Fitting an antibody to a bacterial DUF4160 protein

The site on this bacterial DUF4160 domain-containing protein poses a problem of mixed chemistry. A strand, a helix and nearby loops place hydrophobic side chains among charged groups and exposed backbone, and a binder must compensate for the water it displaces from each polar group it covers. The binder here is an antibody Fv. All structures and outcomes are computed rather than measured, so every statement about binding is a prediction from the score of a modeled interface.

Target sequence: MPTVLREGPYRFYWYSHEPGEPPHVHVDHGDHSAKFWLRPVALARNIGYSAQDLRRIRRIVEARQQDLLEAWHGYFGSERR

Starting Fv: VH: QVQLVQSGAEVKKPGASVKVSCKGSGYELVISIRHWVRQAPGQRLEWIGEIKLEDGETKYNQKFKGRVTLTVDISASTAYMELSSLRSEDTAVYYCARGYEGTGVELRIWGQGTLVTVSS VL: DVVMTQSPLSLPVTPGEPASISCRSSQSLLGSDGKTYLNWYLQKPGQSPQLLIYGVSNRYSGVPDRFSGSGSGTDFTLKISRVEAEDVGVYYCMQGLQYPPTFGQGTKVEIK

In silico complex, binder last:
């Protein structure tokens, strides 16, 4: 599970094997975990984060979206065109 | 928005050293790799080396015979390439480029280039 | 080092016509992960190189669909379906599988 970004208390990561899903990122802090799609930015799953936490995380993901998408495609490669 | 901004042109004498900086956009993804490539006049592009931002691990092109040192200052979002024992054939435009950790090298975003001129 | 050989080295073109650039590697670029590590870059006059195609055939973000890549193993091709004036510059193939990564000689595309 390579770490992609560390910002504030949050660790953003994805699984190293190809997921077969659209671009996304997982975010952990303590016992809390969430999954966000990157295109468009949207919550996919939440475990334990408050609504306020999710808004904070969403702002980070939105601000970093283009970097995260580039890193995703660099790491996994684009799907066949 | 990822952009790479390099330090300005340099004129050096043979035997000197040069240190080129490559500044990112204020924060870096830890999965990022910073590459360095040069282009001498009329010649093909030549890869110099890379540095992983997470742990500072480097790989170098052996053609430089240990004359190159790559470093990174994560807090400043800046990578550096130092080339020592300069020769006239080191005259080139030096580029930094951004890739990501994986099994291959892909140079996705490039700096503007830094002309280094070595003349006697 | 893996040797990358491009042809032609000079390619004068008429706008609106197709163009094709060949790249050959001295070793297979197929990795053990099943991916092929062949990239194409364009260096427009006075500019840095820019990524066009990665993994043989994937267009990088913002690259027009008139650019396409194909090939496998050691033989690769970049095609421009209809050349535009903004496509002039030097095109490089690059292998990213073996260290050091290595580039072809470049193909200078210019308007006739």
């Amino acid at each position: 599970m390579p770490t992609v970004l560390r910002e504030g208390p949050y660790r953003f990561y994805w699984y190293s094997h190809e997921p077969g899903e659209p671009p996304h990122v997982h975010v952990d802090h303590g016992d809390h975990s969430a999954k966000f799609w990157l295109r468009p930015v949207a919550l996919a799953r939440n475990i334990g984060y408050s609504a306020q936490d999710l808004r904070r995380i969403r702002r980070i993901v939105e601000a970093r979206q283009q970097d995260l998408l580039e890193a995703w495609h660099g790491y996994f490669g684009s799907e066949r065109r | 928005q990822v952009q790479l901004v390099q330090s300005g042109a340099e004129v050096k004498k043979p035997g000197a050293s040069v240190k080129v900086s490559c500044k990112g956009s204020g924060y870096e993804l830890v999965i990022s790799i910073r590459h360095w490539v040069r282009q001498a006049p009329g010649q093909r592009l030549e890869w110099i080396g890379e540095i992983k931002l997470e742990d500072g691990e480097t790989k170098y092109n052996q053609k430089f015979k240990g004359r190159v040192t790559l470093t990174v200052d994560i807090s400043a979002s800046t990578a550096y390439m130092e080339l020592s024992s300069l020769r006239s054939e080191d005259t080139a435009v030096y580029y930094c480029a951004r890739g990501y950790e994986g099994t291959g090298v892909e140079l996705r975003i490039w700096g503007q280039g830094t002309l280094v001129t070595v003349s006697s | 080092d893996v040797v990358m050989t491009q042809s032609p080295l000079s390619l004068p073109v008429t706008p609106g016509e197709p163009a094709s650039i060949s790249c050959r590697s001295s070793q297979s670029l197929l990795g053990s992960d099943g991916k092929t590590y062949l990239n194409w870059y364009l260096q427009k006059p006075g500019q840095s190189p820019q990524l066009l195609i990665y993994g043989v055939s994937n267009r990088y973000s913002g690259v027009p669909d008139r650019f396409s890549g194909s090939g496998s193993g050691t033989d690769f091709t970049l095609k421009i379906s209809r050349v535009e004036a903004e496509d002039v510059g030097v095109y490089y193939c690059m292998q990213g599988l073996q260290y050091p990564p290595t580039f072809g000689q470049g193909t200078k595309v210019e308007i006739k």

Numbering is sequential along each chain, with no antibody scheme. Binder residues carry the label VH or VL, and all others belong to the target. Each candidate is made from the parent, the best design so far.

The first candidate carries VH I31M. In the parent, VH Ile31 rests against target Val4, Trp14 and Tyr75. Predicted affinity decreases, and the replacement is dropped. The complex cannot be modeled reliably, so the new contacts are unknown, but this hydrophobic cluster may suit a compact, branched side chain better than a long, flexible one.

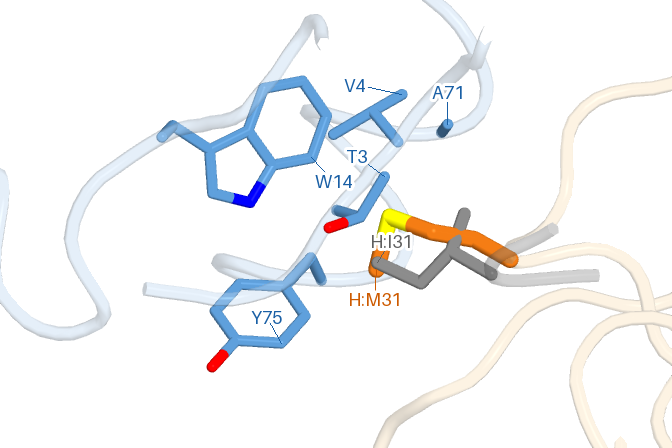
VH I31M is shown with the old side chain in gray, the new one in orange, and target Thr3, Val4, Trp14, Ala71 and Tyr75 in blue. Each close-up shows one of several predicted models, with close polar atoms joined by dashes; the discussion ignores those that don't recur across predictions.

VH E106N replaces a glutamate that only grazes target Gly74. This candidate is superior by the score and becomes the parent. The asparagine makes no lasting contact, but VH Arg108 gains salt bridges to Glu70 and Glu79, and VH Ile31 reaches Pro2, while VH Arg98 loses its bridge to Asp67. Removing a negative charge near an acidic surface probably eases repulsion and may free VH Arg108 to pair with the target.

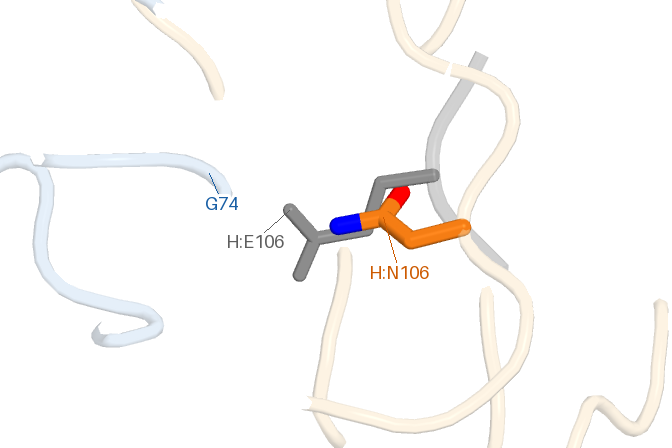
VH E106N is shown beside target Gly74.

VL Y60D replaces a tyrosine that hydrogen-bonds to target Glu70 and lies against both Glu70 and Glu79. Predicted affinity decreases sharply, and the parent stays. No dependable binding geometry emerges. A likely explanation is that aspartate both removes the ring and brings a carboxylate close to the target's glutamates.

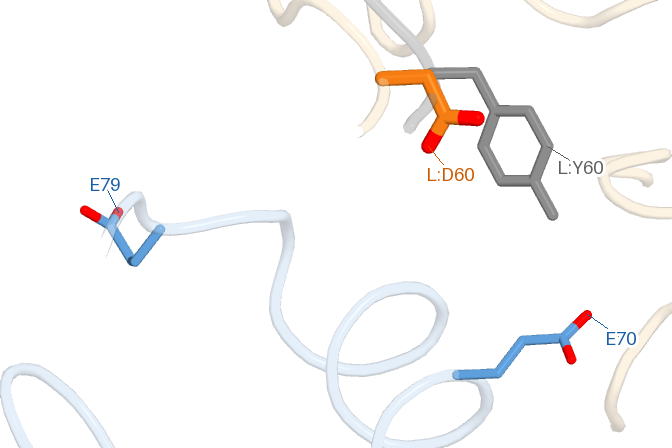
VL Y60D is shown with target Glu70 and Glu79.

VH G102D adds a side chain where glycine just brushes target Tyr75. The candidate is about level by the score and is not kept. The aspartate leans on Tyr75, and VH Tyr27 and VH Arg98 engage Asp67, but VH Val30 loses its packing against Val4. These gains and losses may cancel.

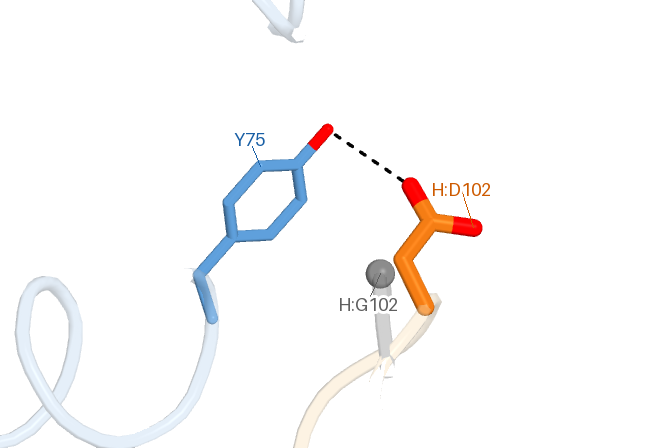
VH G102D is shown next to target Tyr75.

The next candidate combines VH Y27Q, VH V30D and VH T103K. In the parent, VH Tyr27 lies against target Arg64, while VH Val30 contacts Thr3 and Val4 and shares a backbone hydrogen bond with Val4. VH Thr103 bonds to the Gly74 backbone and touches Phe76. Predicted affinity increases, and all three replacements are carried forward.

VH Gln27 now has a backbone hydrogen bond with Arg64. VH Asp30 keeps the Val4 pairing, meets Leu5 and bonds to the backbone of Arg6, whereas VH Lys103 only skims Ser16 and Tyr75. Added hydrogen bonding may outweigh the losses, which include the bridge from VH Arg108 to Glu79, but no single replacement can be credited.

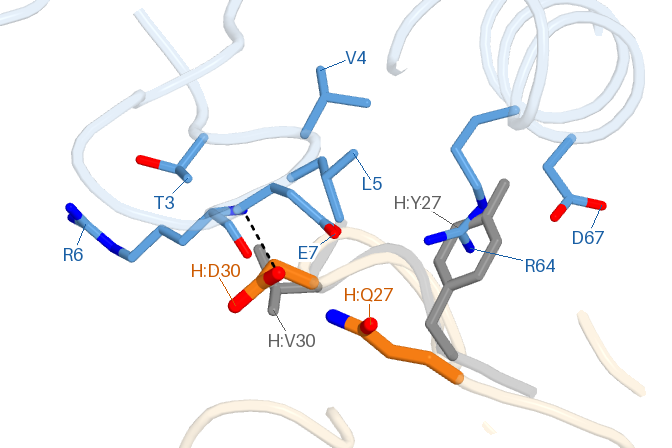
VH V30D and VH Y27Q are shown with target Thr3 through Glu7, Arg64 and Asp67.

VL K35R replaces a lysine that forms a salt bridge with target Glu18 and a hydrogen bond to the Phe76 backbone. Predicted affinity is essentially unchanged, so lysine stays. Arginine preserves both interactions and adds packing against Phe76, but it also approaches Arg80, whose like charge may offset the gain.

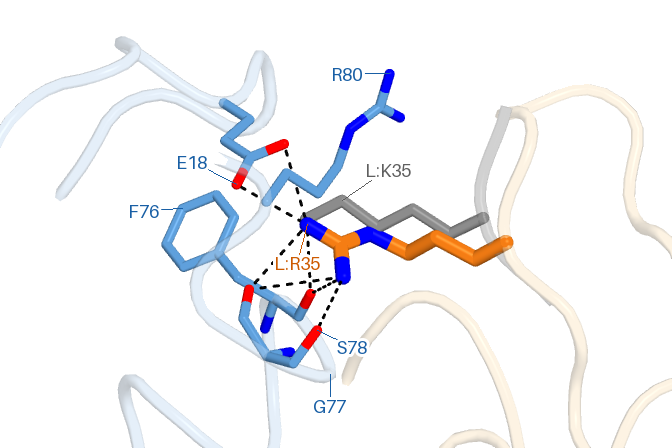
VL K35R is shown among target Glu18, Phe76 and Arg80.

VH Q27V, VH L29P and VH N106T are tested together. VH Gln27 has its backbone bond with target Arg64, VH Leu29 nestles against Leu5, Asp67 and Leu68, and VH Asn106 lightly touches Gly74. The result is inferior by the score and is discarded.

VH Val27 contacts Leu5, Arg64 and Asp67, VH Pro29 shifts to Val4 and Ala71, and VH Thr106 has no stable partner. VH Asp30 moves its backbone pairing from Val4 to Thr3 and loses Leu5 and Arg6. This slip along the strand may explain the result. Proline's restricted backbone is a plausible cause, though it is not tested alone.

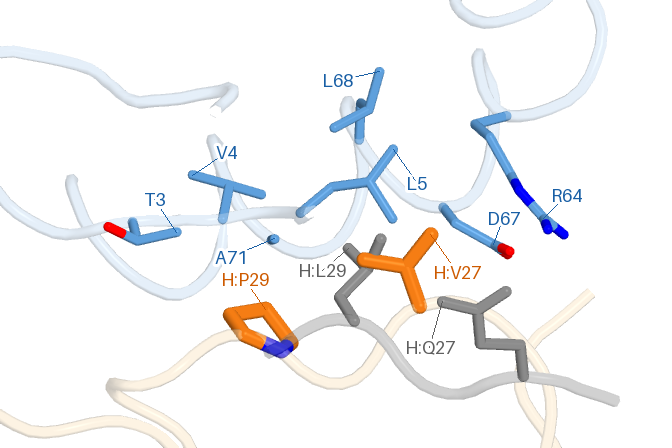
VH L29P and VH Q27V are shown with target Thr3 through Leu5, Arg64, Asp67, Leu68 and Ala71.

Another candidate joins VH L29I, VL Y54N and VL R59H. VH Leu29 contacts target Leu5, Asp67 and Leu68. VL Tyr54 covers Gly77, Ser78 and Glu79 and hydrogen-bonds to Glu79, which VL Arg59 scarcely reaches. Predicted affinity decreases, and the parent is retained.

VH Ile29 trades Leu5 and Leu68 for Val4 and Ala71, and VH Asp30 again loses Leu5 and Arg6. VL Asn54 holds only Glu79, and VL His59 remains marginal. Either the altered strand contacts or the reduced loop coverage could be responsible.

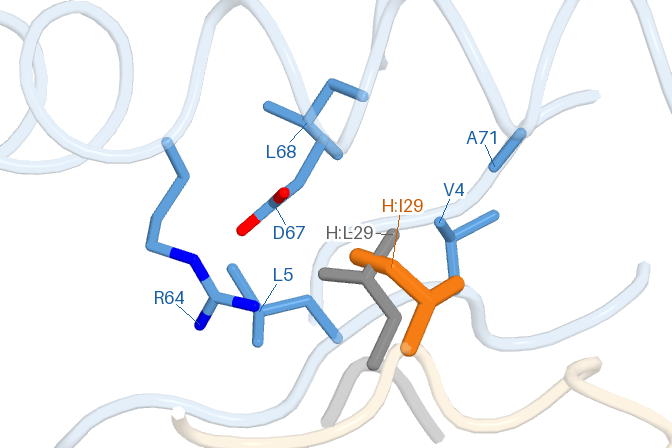
VH L29I is shown with target Val4, Leu5, Arg64, Asp67, Leu68 and Ala71.

VL Y60F removes the hydroxyl from a tyrosine that both hydrogen-bonds to target Glu70 and rests on it. By the score, candidate and parent are about equal, and tyrosine stays. Phenylalanine keeps the packing without the bond, while VH Tyr100 and VH Asn106 gain contacts with Gly74. Set beside the aspartate result, this suggests that the ring matters more than its hydroxyl.

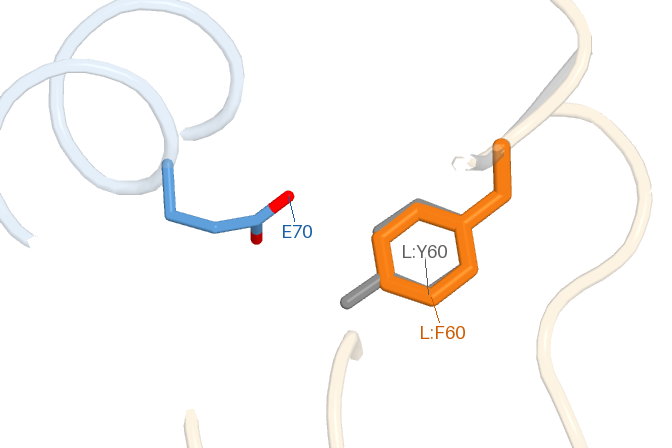
VL Y60F is shown beside target Glu70.

VH Q27W alters the residue that has a backbone hydrogen bond with target Arg64. Predicted affinity decreases, so glutamine remains. Tryptophan keeps the bond and adds packing against Arg64, and VH Glu101 meets Tyr75. These contacts do not explain the loss, although a bulky ring may be awkward for the loop to accommodate.

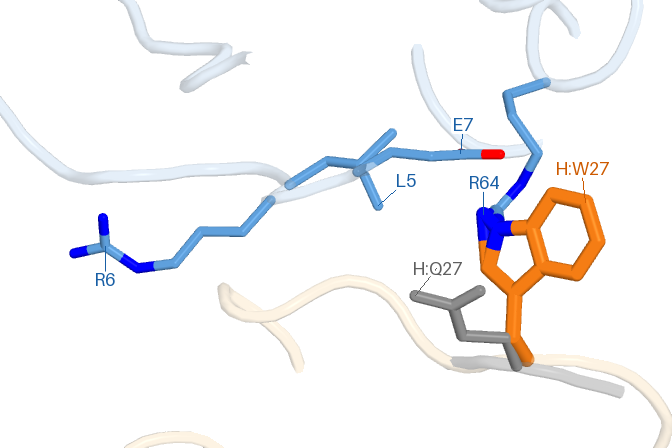
VH Q27W is shown with target Leu5, Arg6, Glu7 and Arg64.

VH E28I replaces a glutamate in faint contact with target Arg64. The candidate is far inferior by the score and is set aside. Isoleucine touches Arg64 just as faintly, and VH Tyr100 gains Gly74, so the contacts leave the drop unexplained. Glutamate may attract the arginine from a distance or help maintain the loop's shape.

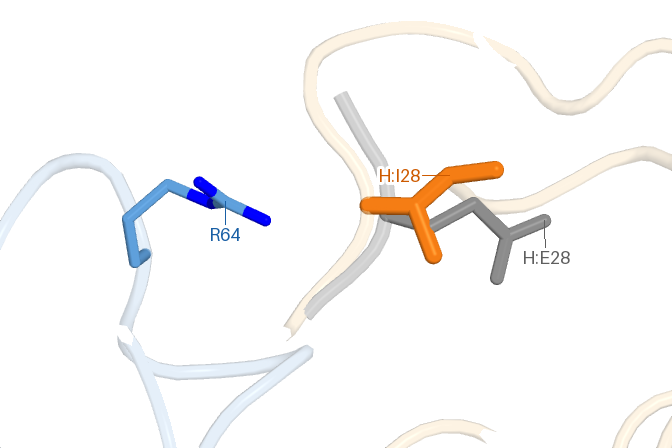
VH E28I is shown near target Arg64.

VH D30Y, VH R108N and VL K35Y make up the next candidate. VH Asp30 engages target Val4, Leu5 and Arg6. VH Arg108 lies along Glu70, His73 and Gly74 with a salt bridge to Glu70, and VL Lys35 holds Glu18 and the Phe76 backbone. A large decrease in predicted affinity follows, and none is kept.

VH Tyr30 spreads over the strand and retains the Val4 pairing but lacks the Arg6 hydrogen bond. VH Asn108 hardly reaches Glu70, VL Tyr35 contacts only Gly77, and VH Ile31 loses Pro2, Val4 and Tyr75. The cost probably reflects both polar and hydrophobic losses, and it cannot be assigned to one replacement.

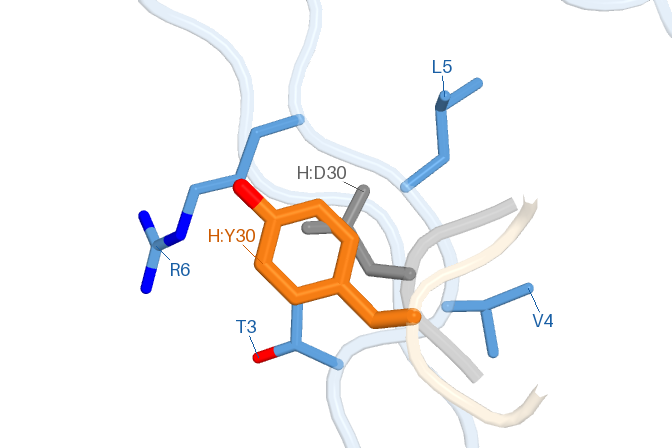
VH D30Y is shown along target Thr3, Val4, Leu5 and Arg6.

VH E54S replaces a glutamate that forms a salt bridge with target Arg6. Predicted affinity increases, giving a new parent. Serine makes no persistent contact, but VH Tyr100 settles against Gly74 and VH Glu101 against Tyr75. A salt bridge must repay the cost of partly dehydrating its charges. This one may not have done so, or its removal may let the Fv sit better on the helix.

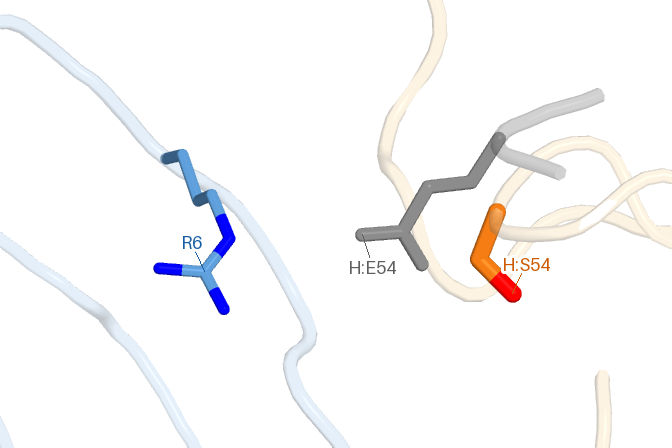
VH E54S is shown with target Arg6.

VH R108Y replaces the arginine that lies along target Glu70, His73 and Gly74 and pairs with the Glu70 charge. The candidate is inferior by the score, and arginine stays. Tyrosine merely brushes the same residues. Elsewhere, VH Arg98 bridges to Asp67 and VH Tyr100 bonds to Glu70, but packing against Pro2 and Gly74 is lost. A long, positive side chain appears to suit this acidic part of the helix.

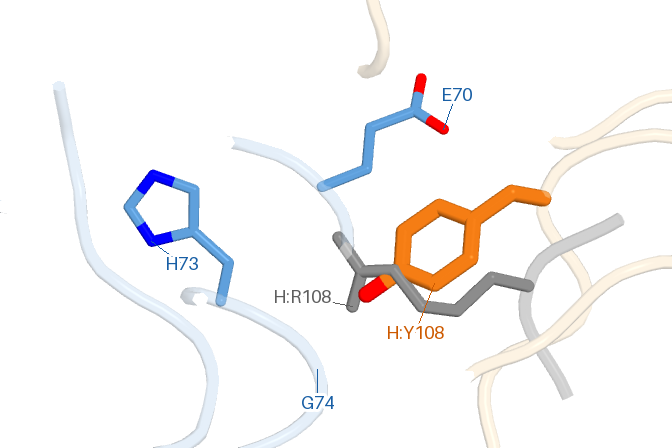
VH R108Y is shown with target Glu70, His73 and Gly74.

VH E101L, VL K35F and VL S61T are introduced together. VH Glu101 rests on target Tyr75, VL Lys35 engages Glu18 and the Phe76 backbone, and VL Ser61 has no consistent partner. Predicted affinity decreases, leaving the parent in place.

VH Leu101 only skims Pro2 and Tyr75, VL Phe35 lies against Gly77, and VL Thr61 grazes Glu70. Like tyrosine before it, phenylalanine does not reproduce the polar bonds of VL Lys35. That may contribute, although neither aromatic replacement is tested alone.

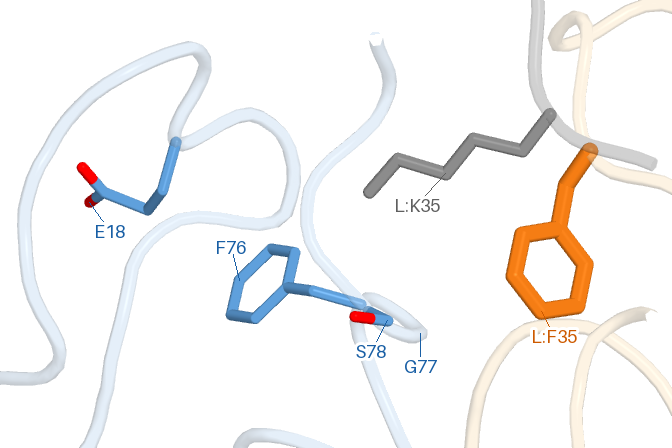
VL K35F is shown with target Glu18, Phe76, Gly77 and Ser78.

VH S32T, VH I33V and VL P101L alter positions with no sustained target contact. This candidate is superior by the score, and all three are kept. The new side chains also lack steady partners, but VH Asn106 gains a hydrogen bond to the Gly74 backbone. An indirect adjustment of the loops is plausible, though the contacts do not reveal which replacement matters.

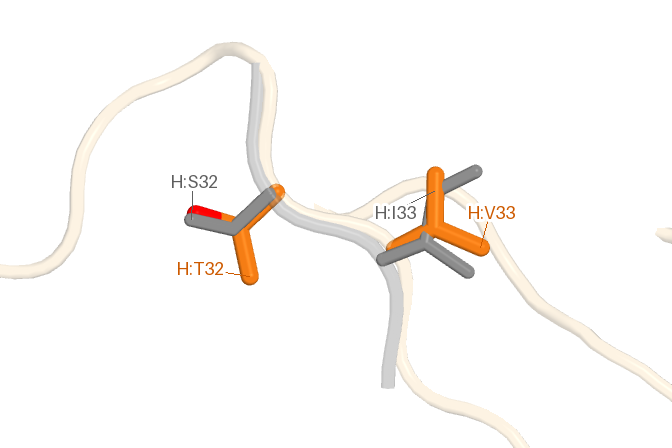
VH S32T and VH I33V are shown, with no target residue near enough to draw.

That candidate is the best overall. It is far superior to the starting Fv by the score, and its interface is modeled with confidence. It carries VH Y27Q, V30D, S32T, I33V, E54S, T103K and E106N, together with VL P101L.

Final Fv: VH: QVQLVQSGAEVKKPGASVKVSCKGSGQELDITVRHWVRQAPGQRLEWIGEIKLSDGETKYNQKFKGRVTLTVDISASTAYMELSSLRSEDTAVYYCARGYEGKGVNLRIWGQGTLVTVSS VL: DVVMTQSPLSLPVTPGEPASISCRSSQSLLGSDGKTYLNWYLQKPGQSPQLLIYGVSNRYSGVPDRFSGSGSGTDFTLKISRVEAEDVGVYYCMQGLQYPLTFGQGTKVEIK

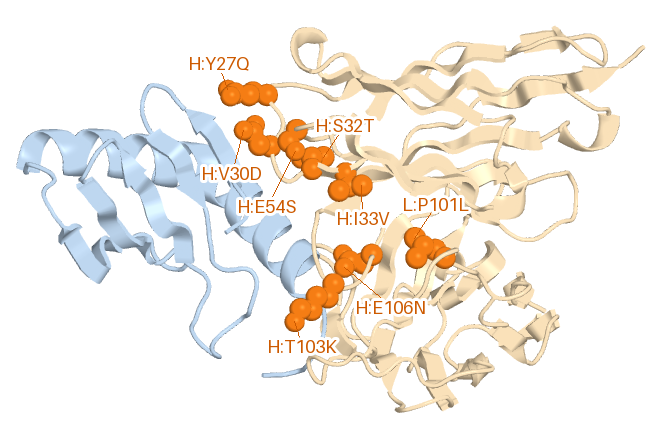
The whole final complex shows the target in pale blue, the binder in pale orange, and side chains that differ from the start as orange spheres.

The predictions favor a binder that holds the strand and helix together. At the strand, they favor VH Asp30 bonded to the backbones of target Val4 and Arg6, between hydrophobic residues of particular shape: VH Leu29 against Leu5 and Leu68, and VH Ile31 against Pro2, Val4, Trp14 and Tyr75. Beside these, polar VH Gln27 and acidic VH Glu28 are preferred to the hydrophobic alternatives tried.

Along the helix, the favored design places VH Tyr100 on Glu70, Ala71 and Gly74, with VH Glu101 on Tyr75. Target Glu70 is also met by positive VH Arg108 and an aromatic ring at VL position 60. At VL position 35, either lysine or arginine can bond to the Phe76 backbone.

The predictions favor neutral polar residues over glutamate at VH positions 54 and 106, and strongly disfavor aspartate at VL position 60. With less certainty, because the replacements come in groups, they also disfavor proline or isoleucine at VH position 29 and aromatic residues at VL position 35.